# Nanobody substitutions against a helix-turn-helix domain-containing protein

The target is a helix-turn-helix domain-containing protein: MPEDNDRAPLVQVKFLTVAEVALVMRVSKMTVYRLVHSGELTAVRVGKSFRVPEKAVHEYLRNAYFDAG

The starting nanobody, numbered sequentially: AVQLQASGGGFVQPGGSLRLSCAASGFTISTYTNGWFRQAPGKEREFVSAIWWDLSFTFYADSVKGRFTISRDNSKNTVYLQMNSLRAEDTATYYCAAKKGSIPIRAGNIDYWGQGTQVTVSS

This is the structural model for those sequences.
């Protein structure tokens, strides 16, 4: 998807493993897999594993805070 | 006893600045995700800002982006909200909050709420 942001994080894309996401979010790895498979958490496959963009984690968590209200 | 103590509110003219503090006692604030909420009379409590427990992310409501900055000083066990370019619509009671536990939560559960501190923006 195109990003129309001249300060774009194209240089700063950081990916997390499923284990790292689980640690940051304080959930089980199974929960992270469910979120990836449901499409609620964007991920890419790298070989036999998933990599999750840090921005995707940020956006997921932001939506969770707004949905709490 | 576990407490969150919010302070730093006051009366300020539009365009002014205030810095809110939220000091935690009885627990280590850095093991929690910390946030600020606000509520104006007759309105629902709304999210303002949050800082993730490991400092990896900060979050802002669209209405405050670019004007407010959340930060945390782990050595003082305190979360701050720097509020710049204040507007009349920022008038509210501001509450700090701490949350520990798993995401996602559809109806957000806050583990600890602080007492509110009043911010009044008026000419």
């Amino acid at each position: 998807m195109p990003e129309d942001n001249d300060r774009a994080p194209l240089v700063q894309v950081k990916f997390l493993t499923v284990a790292e996401v689980a640690l940051v979010m304080r959930v089980s790895k199974m929960t992270v897999y469910r979120l990836v498979h449901s499409g609620e958490l964007t991920a890419v496959r790298v070989g036999k594993s998933f990599r999750v963009p840090e921005k995707a984690v940020h956006e997921y968590l932001r939506n969770a805070y707004f949905d709490a209200g | 006893a576990v407490q969150l103590q919010a302070s730093g509110g006051g009366f300020v003219q539009p365009g002014g600045s205030l810095r809110l503090s939220c000091a935690a006692s009885g627990f280590t604030i850095s093991t929690y995700t910390n946030g600020w909420f606000r509520q104006a009379p007759g309105k629902e409590r709304e999210f303002v800002s949050a800082i993730w427990w490991d400092l990896s992310f900060t979050f802002y409501a669209d209405s405050v982006k670019g004007r407010f900055t959340i930060s945390r000083d782990n050595s003082k066990n305190t979360v701050y909200l720097q509020m710049n370019s204040l507007r009349a619509e920022d008038t509210a009671t501001y509450y700090c909050a701490a949350k520990k536990g798993s995401i996602p939560i559809r109806a957000g559960n806050i583990d600890y709420w602080g007492q509110g501190t009043q911010v009044t923006v008026s000419s």

Every structure and outcome here is computed, and none is measured in an experiment.

## Arginine in place of Ser56

Arginine in place of the binder's Ser56 strengthens predicted binding. This CDR2 serine only grazes target Val24, whereas arginine reaches target Glu54 and forms a salt bridge, the likely source of the gain. Binder Ile105 also settles against target Tyr65. This mutant becomes the incumbent, the design that further substitutions build on.

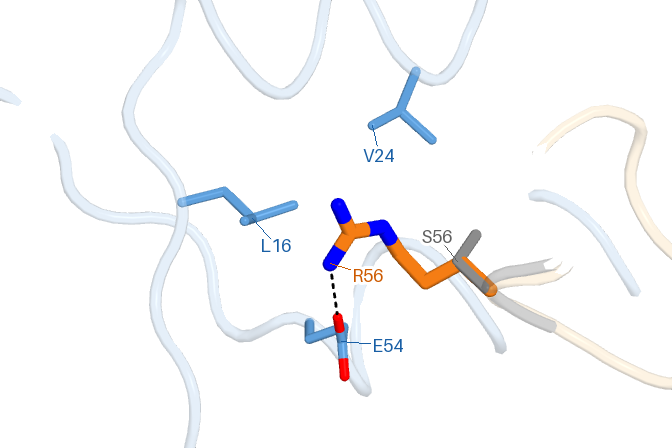
Arginine (orange) replaces Ser56 (gray) near target Leu16, Val24 and Glu54 (blue). Only one of the repeated predictions is pictured each time, with dashes for its possible hydrogen bonds; the description keeps to bonds found in a majority of the models.

## Tryptophan in place of Thr31, phenylalanine in place of Trp52, tyrosine in place of Phe57

Adding these substitutions should make binding far weaker. In the incumbent, Thr31 and Trp52 hydrogen-bond to target Arg26 and Val24 respectively, while Phe57 lies against a target helix. The mutant cannot be placed reliably, and no single substitution can be blamed.

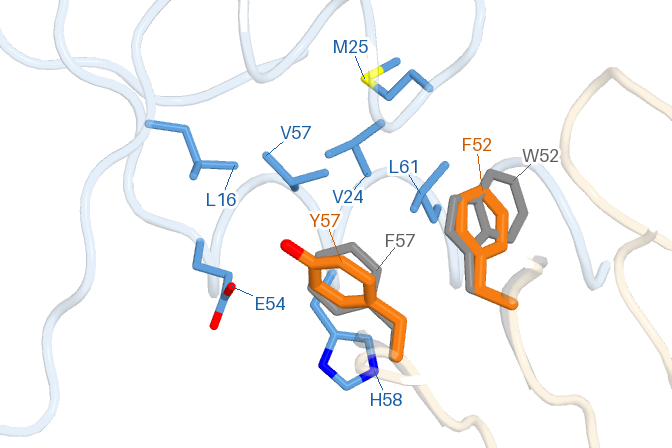
Tyr57 and Phe52, overlaid on the incumbent's pose, with target Val24, His58 and Leu61.

## Phenylalanine in place of Trp52, tyrosine in place of Phe59, arginine in place of Ala107

This mutant is probably a worse binder. Trp52 and Phe59 both rest on target Leu61 in the incumbent, while Ala107 has no steady partner. The aromatic substitutions are the natural suspects, but the new arrangement is too uncertain to tell.

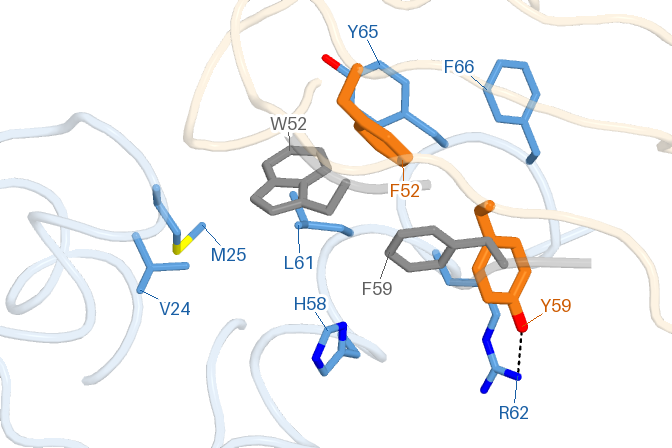
Binder substitutions Tyr59 and Phe52 with target Val24, Leu61 and Phe66.

## Valine in place of Ala50

Should valine be adopted here, the target is expected to be held more weakly. Alanine sits against target Phe66, and valine contacts neighboring Tyr65 instead. The branched side chain may be too bulky to preserve the fit around Phe66.

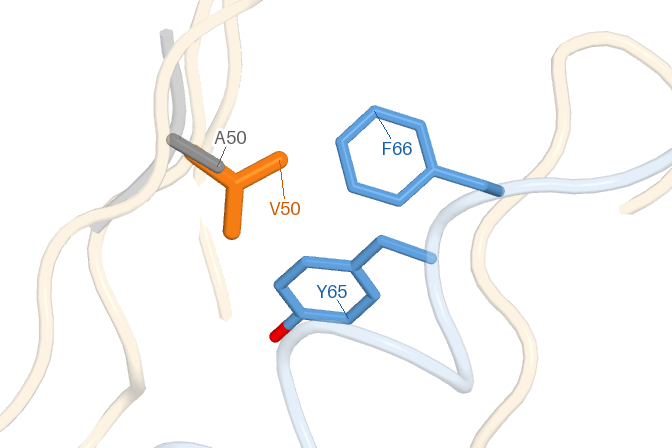
Valine replaces Ala50 beside target Tyr65 and Phe66.

## Tyrosine in place of Phe59

If this substitution is made alone, the nanobody is predicted to bind far worse. Phe59 nestles among target His58, Leu61, Arg62 and Phe66, and with tyrosine no dependable complex emerges. Only a hydroxyl is added, suggesting a snug site with little room for a polar tip.

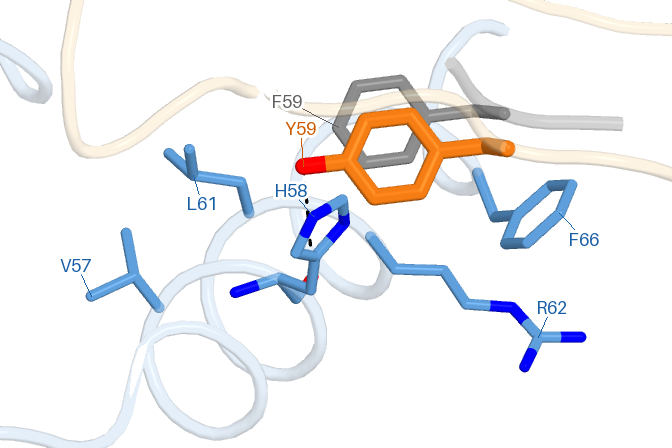
Tyrosine replaces Phe59, with target His58, Leu61, Arg62 and Phe66.

## Isoleucine in place of Phe59, alanine in place of Gly101, leucine in place of Ile103

The bottom line on this trio is much poorer predicted binding. Besides removing the Phe59 ring, it alters CDR3, where Gly101 brushes target Arg26 and Ile103 meets target Met25, Tyr60 and Leu61. The mutant's position is unresolved, so the three effects remain tangled.

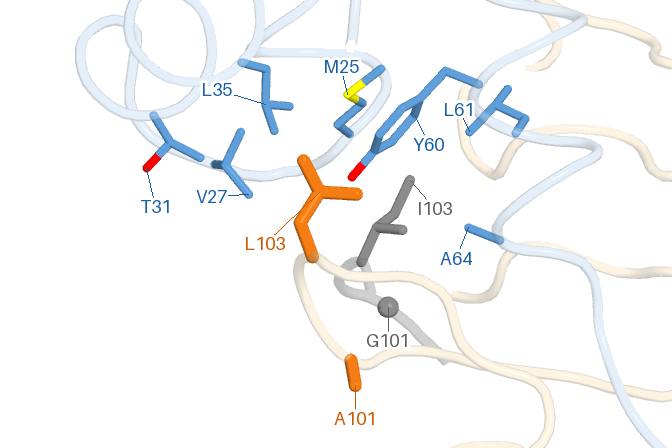
Binder substitutions Leu103 and Ala101 with target Met25, Tyr60 and Leu61.

## Leucine in place of Phe57

Leucine here sharply weakens modelled binding. The phenyl ring spans target Glu54, Val57, His58 and Leu61, about two helical turns. Leucine yields no trustworthy pose, which suggests that being hydrophobic is not enough and that the broad, flat ring matters.

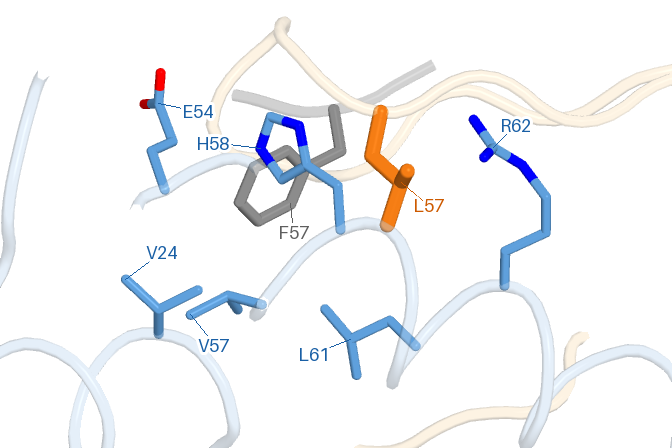
Leucine replaces Phe57, with target Glu54, Val57, His58 and Leu61.

## Tryptophan in place of Thr58

Adding tryptophan here should make binding weaker. Thr58 hydrogen-bonds to target His58 through its backbone, which tryptophan could do in principle. Its bulk may disturb the stretch between binder Phe57 and Phe59, though the mutant's placement is too doubtful to confirm that.

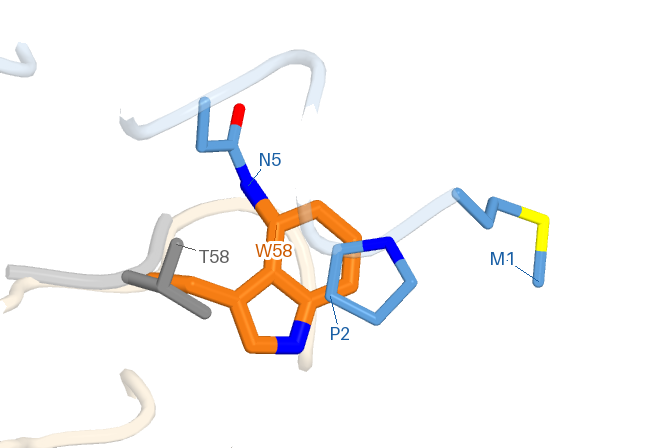
Tryptophan replaces Thr58, with target Met1, Pro2 and Asn5.

## Phenylalanine in place of Ile105

This substitution probably makes a better binder. Isoleucine leans on target Tyr65, while phenylalanine forms a backbone-to-backbone hydrogen bond with that residue and lies against target Phe66. The aromatic pairing plausibly seats CDR3 more firmly.

Binder Phe57 and Ser102 also gain contact with target Val24 and Tyr65 respectively, and binder Lys65 no longer sits near the like-charged target Arg62. The mutant becomes the incumbent.

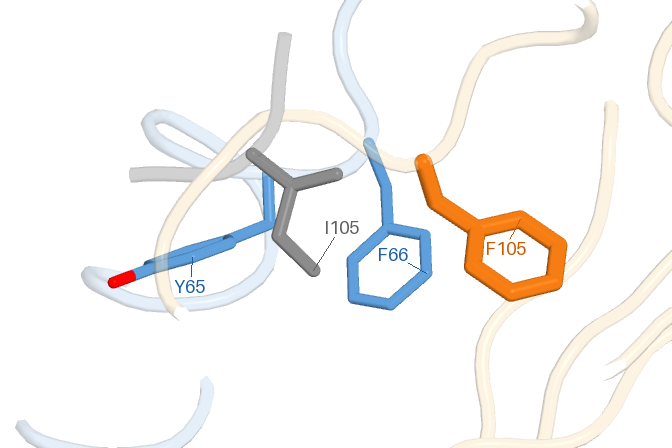
Phenylalanine replaces Ile105 near target Tyr65 and Phe66, with the old binder overlaid on the new pose.

## Asparagine in place of Ser102

With asparagine adopted, the target is expected to be held more tightly. It keeps serine's contact with target Tyr65 and adds a hydrogen bond to the backbone of target Arg26, presumably because its longer amide side chain can reach that loop. The substitution is carried forward.

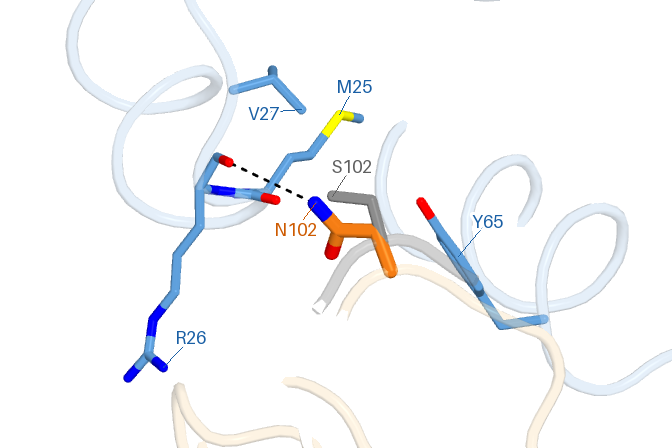
Asparagine replaces Ser102 near target Arg26 and Tyr65.

## Isoleucine in place of Thr31, asparagine in place of Asp54, glycine in place of Leu55

If all three are made, the nanobody is predicted to bind better. The contacts do not explain why. Ile31 keeps the backbone hydrogen bond to target Arg26, Asn54 touches target Val24 less than aspartate does, and position 55 has no steady partner either way. Binder Arg56 even comes close to the like-charged target Lys14. All three join the incumbent.

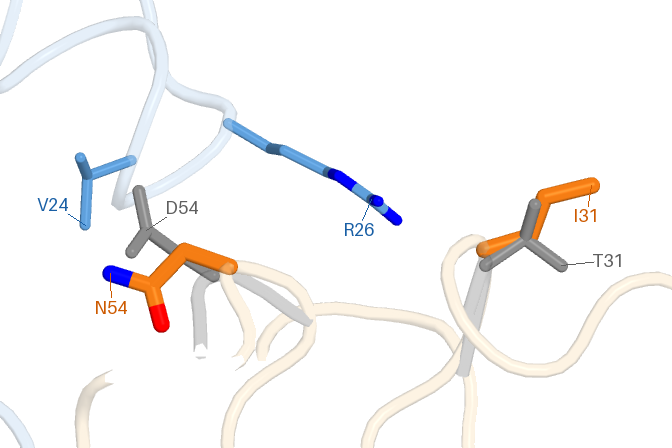
Binder substitutions Ile31 and Asn54 with target Val24 and Arg26.

## Glycine in place of Asn102

The verdict on glycine is poorer predicted binding. The hydrogen bond to target Arg26 disappears, and contact with target Tyr65 becomes marginal. Since asparagine outranks both serine and glycine, its side chain appears to do useful work.

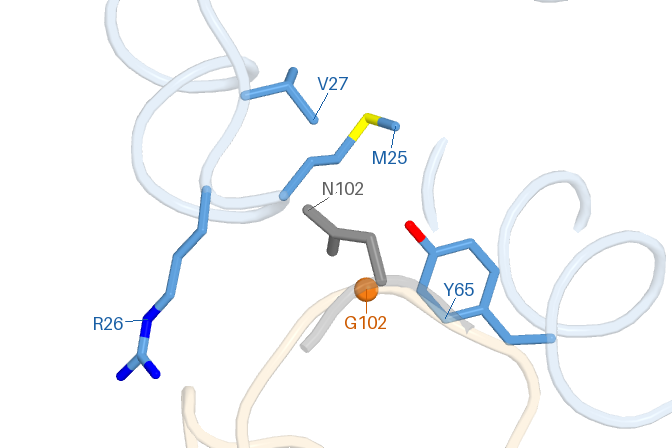
Glycine replaces Asn102 near target Arg26 and Tyr65.

## Arginine in place of Trp53

Arginine at this position weakens computed binding. Trp53 hydrogen-bonds to the backbone of target Val24 and covers target Met25 and Arg26. Arginine keeps only the last contact, putting two positive charges together. A new contact between binder Trp52 and target Met25 apparently cannot compensate.

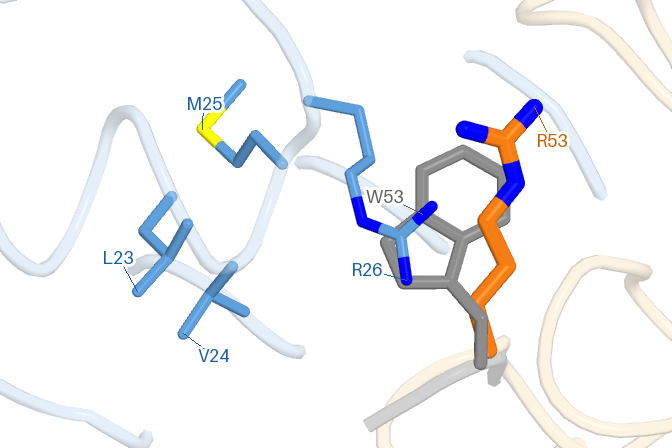
Arginine replaces Trp53 beside target Val24, Met25 and Arg26.

## Methionine in place of Phe57, glycine in place of Phe59, lysine in place of Arg106

Adding this set should make binding much weaker. Both phenyl rings lying on target His58 and Leu61 are gone, and no credible pose remains. Arg106 merely skims the target's C-terminal tail, so the rings are the likelier cause, although this mutant does not isolate them.

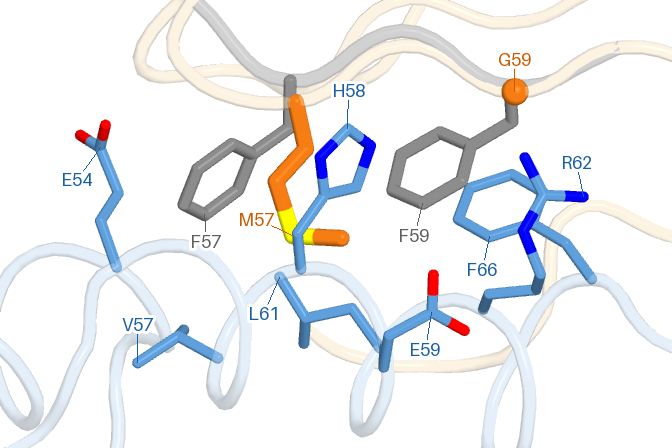
Binder substitutions Met57 and Gly59, overlaid on the incumbent's pose, with target His58, Leu61 and Phe66.

## Phenylalanine in place of Trp52, glycine in place of Arg56, proline in place of Asn102

This combination is probably a worse binder. Phe52 still fits against target Leu61 and Phe66 but lacks the indole NH to bond with the backbone of target Val24. Gly56 gives up the salt bridge to target Glu54, and Pro102 the hydrogen bond to target Arg26. Any of these losses could contribute.

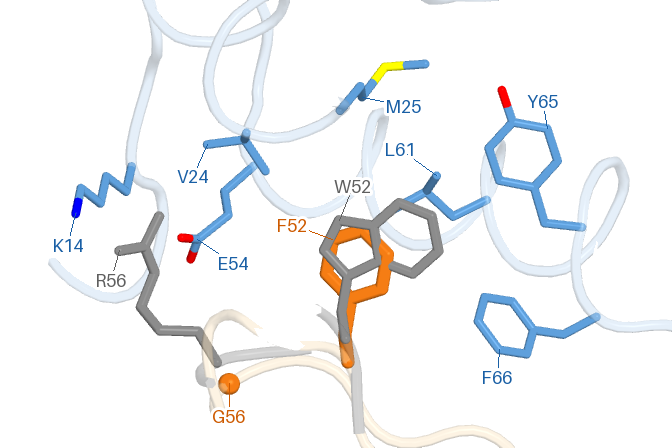
Binder substitutions Phe52 and Gly56 with target Val24, Glu54 and Leu61.

## Isoleucine in place of Trp52, leucine in place of Ile103, tyrosine in place of Phe105

Should these be adopted, the modelled hold on the target becomes far weaker. Ile52 loses the hydrogen bond and the aromatic contacts, scarcely reaching target Val24 and Leu61. Leu103 and Tyr105 keep their predecessors' contacts, which points toward position 52 without proving it. A new salt bridge from binder Arg106 to target Asp67 does not rescue the mutant.

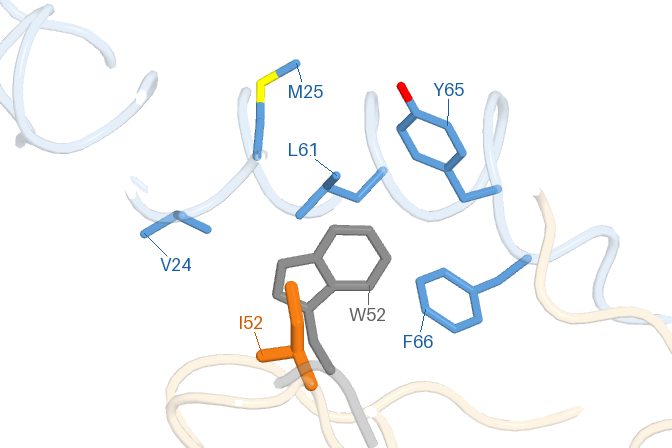
Isoleucine replaces Trp52, with target Val24, Leu61, Tyr65 and Phe66.

## Leucine in place of Phe59

If leucine goes here, the nanobody is expected to bind far worse. Without the ring between target His58, Leu61, Arg62 and Phe66, it has no well-defined position. Tyrosine fares badly too, so the site seems to select for phenylalanine's particular shape as well as its nonpolar character.

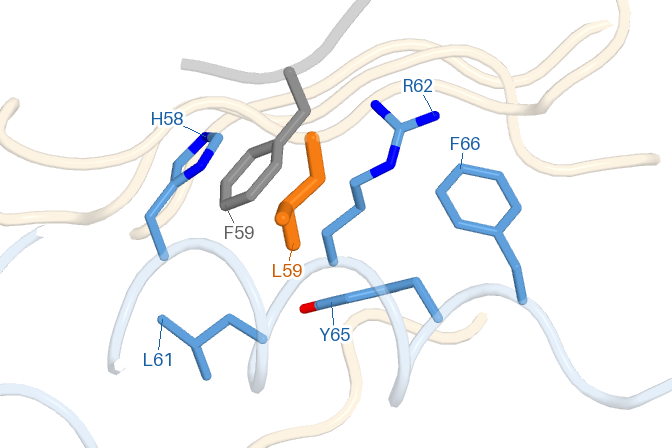
Leucine replaces Phe59, with target His58, Leu61, Arg62 and Phe66.

## Leucine in place of Ile31, lysine in place of Phe57, serine in place of Arg106

The upshot for this mutant is much poorer predicted binding. Ile31 bonds to target Arg26 through its backbone and Arg106 is peripheral, whereas Phe57 covers nonpolar target Val24, Val57 and Leu61. A charge there is plausibly costly, but no reliable pose shows which substitution is responsible.

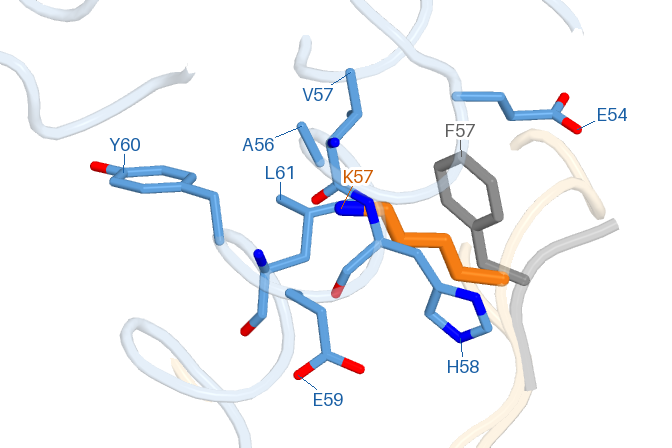
Lysine replaces Phe57, overlaid on the incumbent's pose, with target Val57, His58 and Leu61.

## Serine in place of Thr58, leucine in place of Ile103, glycine in place of Pro104

These substitutions leave predicted binding about where it is. Ser58 retains the backbone hydrogen bond to target His58, and positions 103 and 104 touch target Tyr65 only lightly before and after. Binder Asn102 gains a backbone hydrogen bond to that tyrosine, while Phe57 slips off target Val24. The incumbent stays.

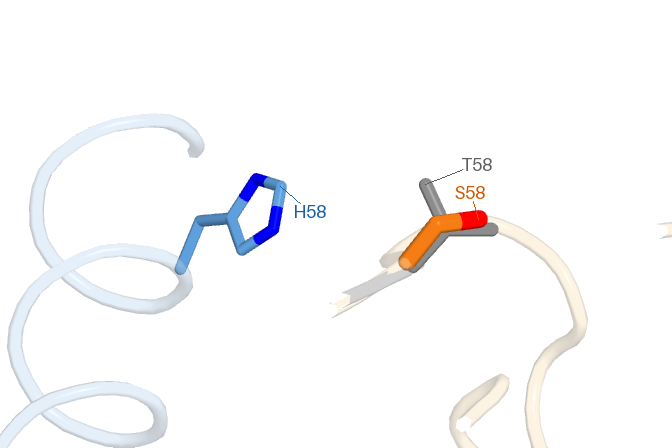
Serine replaces Thr58 beside target His58.

## The overall best design

The best design carries Ile31, Asn54, Gly55, Arg56, Asn102 and Phe105, and is predicted to bind far better than the starting nanobody.

Its sequence: AVQLQASGGGFVQPGGSLRLSCAASGFTISIYTNGWFRQAPGKEREFVSAIWWNGRFTFYADSVKGRFTISRDNSKNTVYLQMNSLRAEDTATYYCAAKKGNIPFRAGNIDYWGQGTQVTVSS

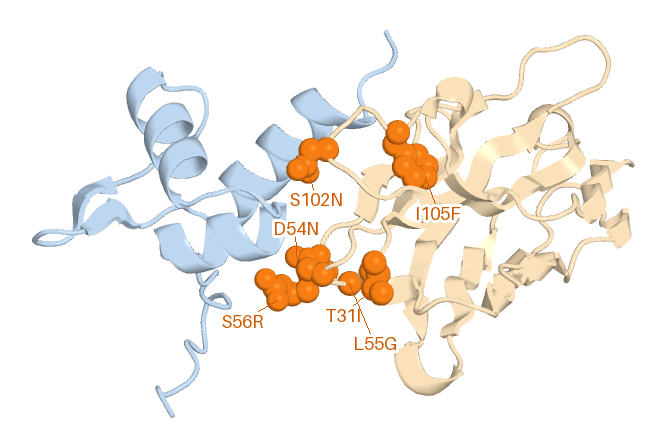
The final complex, with the target pale blue, the binder pale orange and side chains that differ from the start as orange spheres.

## What this target wants from a binder

The predictions favor an aromatic CDR2. Binder Phe57 and Phe59 cover the target helix around His58 and Leu61, while Trp52 and Trp53 combine broad rings with hydrogen bonds to the backbone of target Val24. Around target Phe66, the binder does best with a small alanine at 50 and phenylalanine at 105.

Beside that core, they favor polar side chains with enough reach: arginine at 56 for target Glu54, and asparagine at 102 for the backbone of target Arg26. Binder positions 31 and 58 bond through their backbones and appear to allow some variation.

The predictions argue against replacing Phe57 or Phe59, even conservatively, and every mutant lacking Trp52 also ranks lower, though always with other substitutions present. They also discourage extra bulk at 50 or 58, glycine at 102, and a positive charge at 53 facing target Arg26.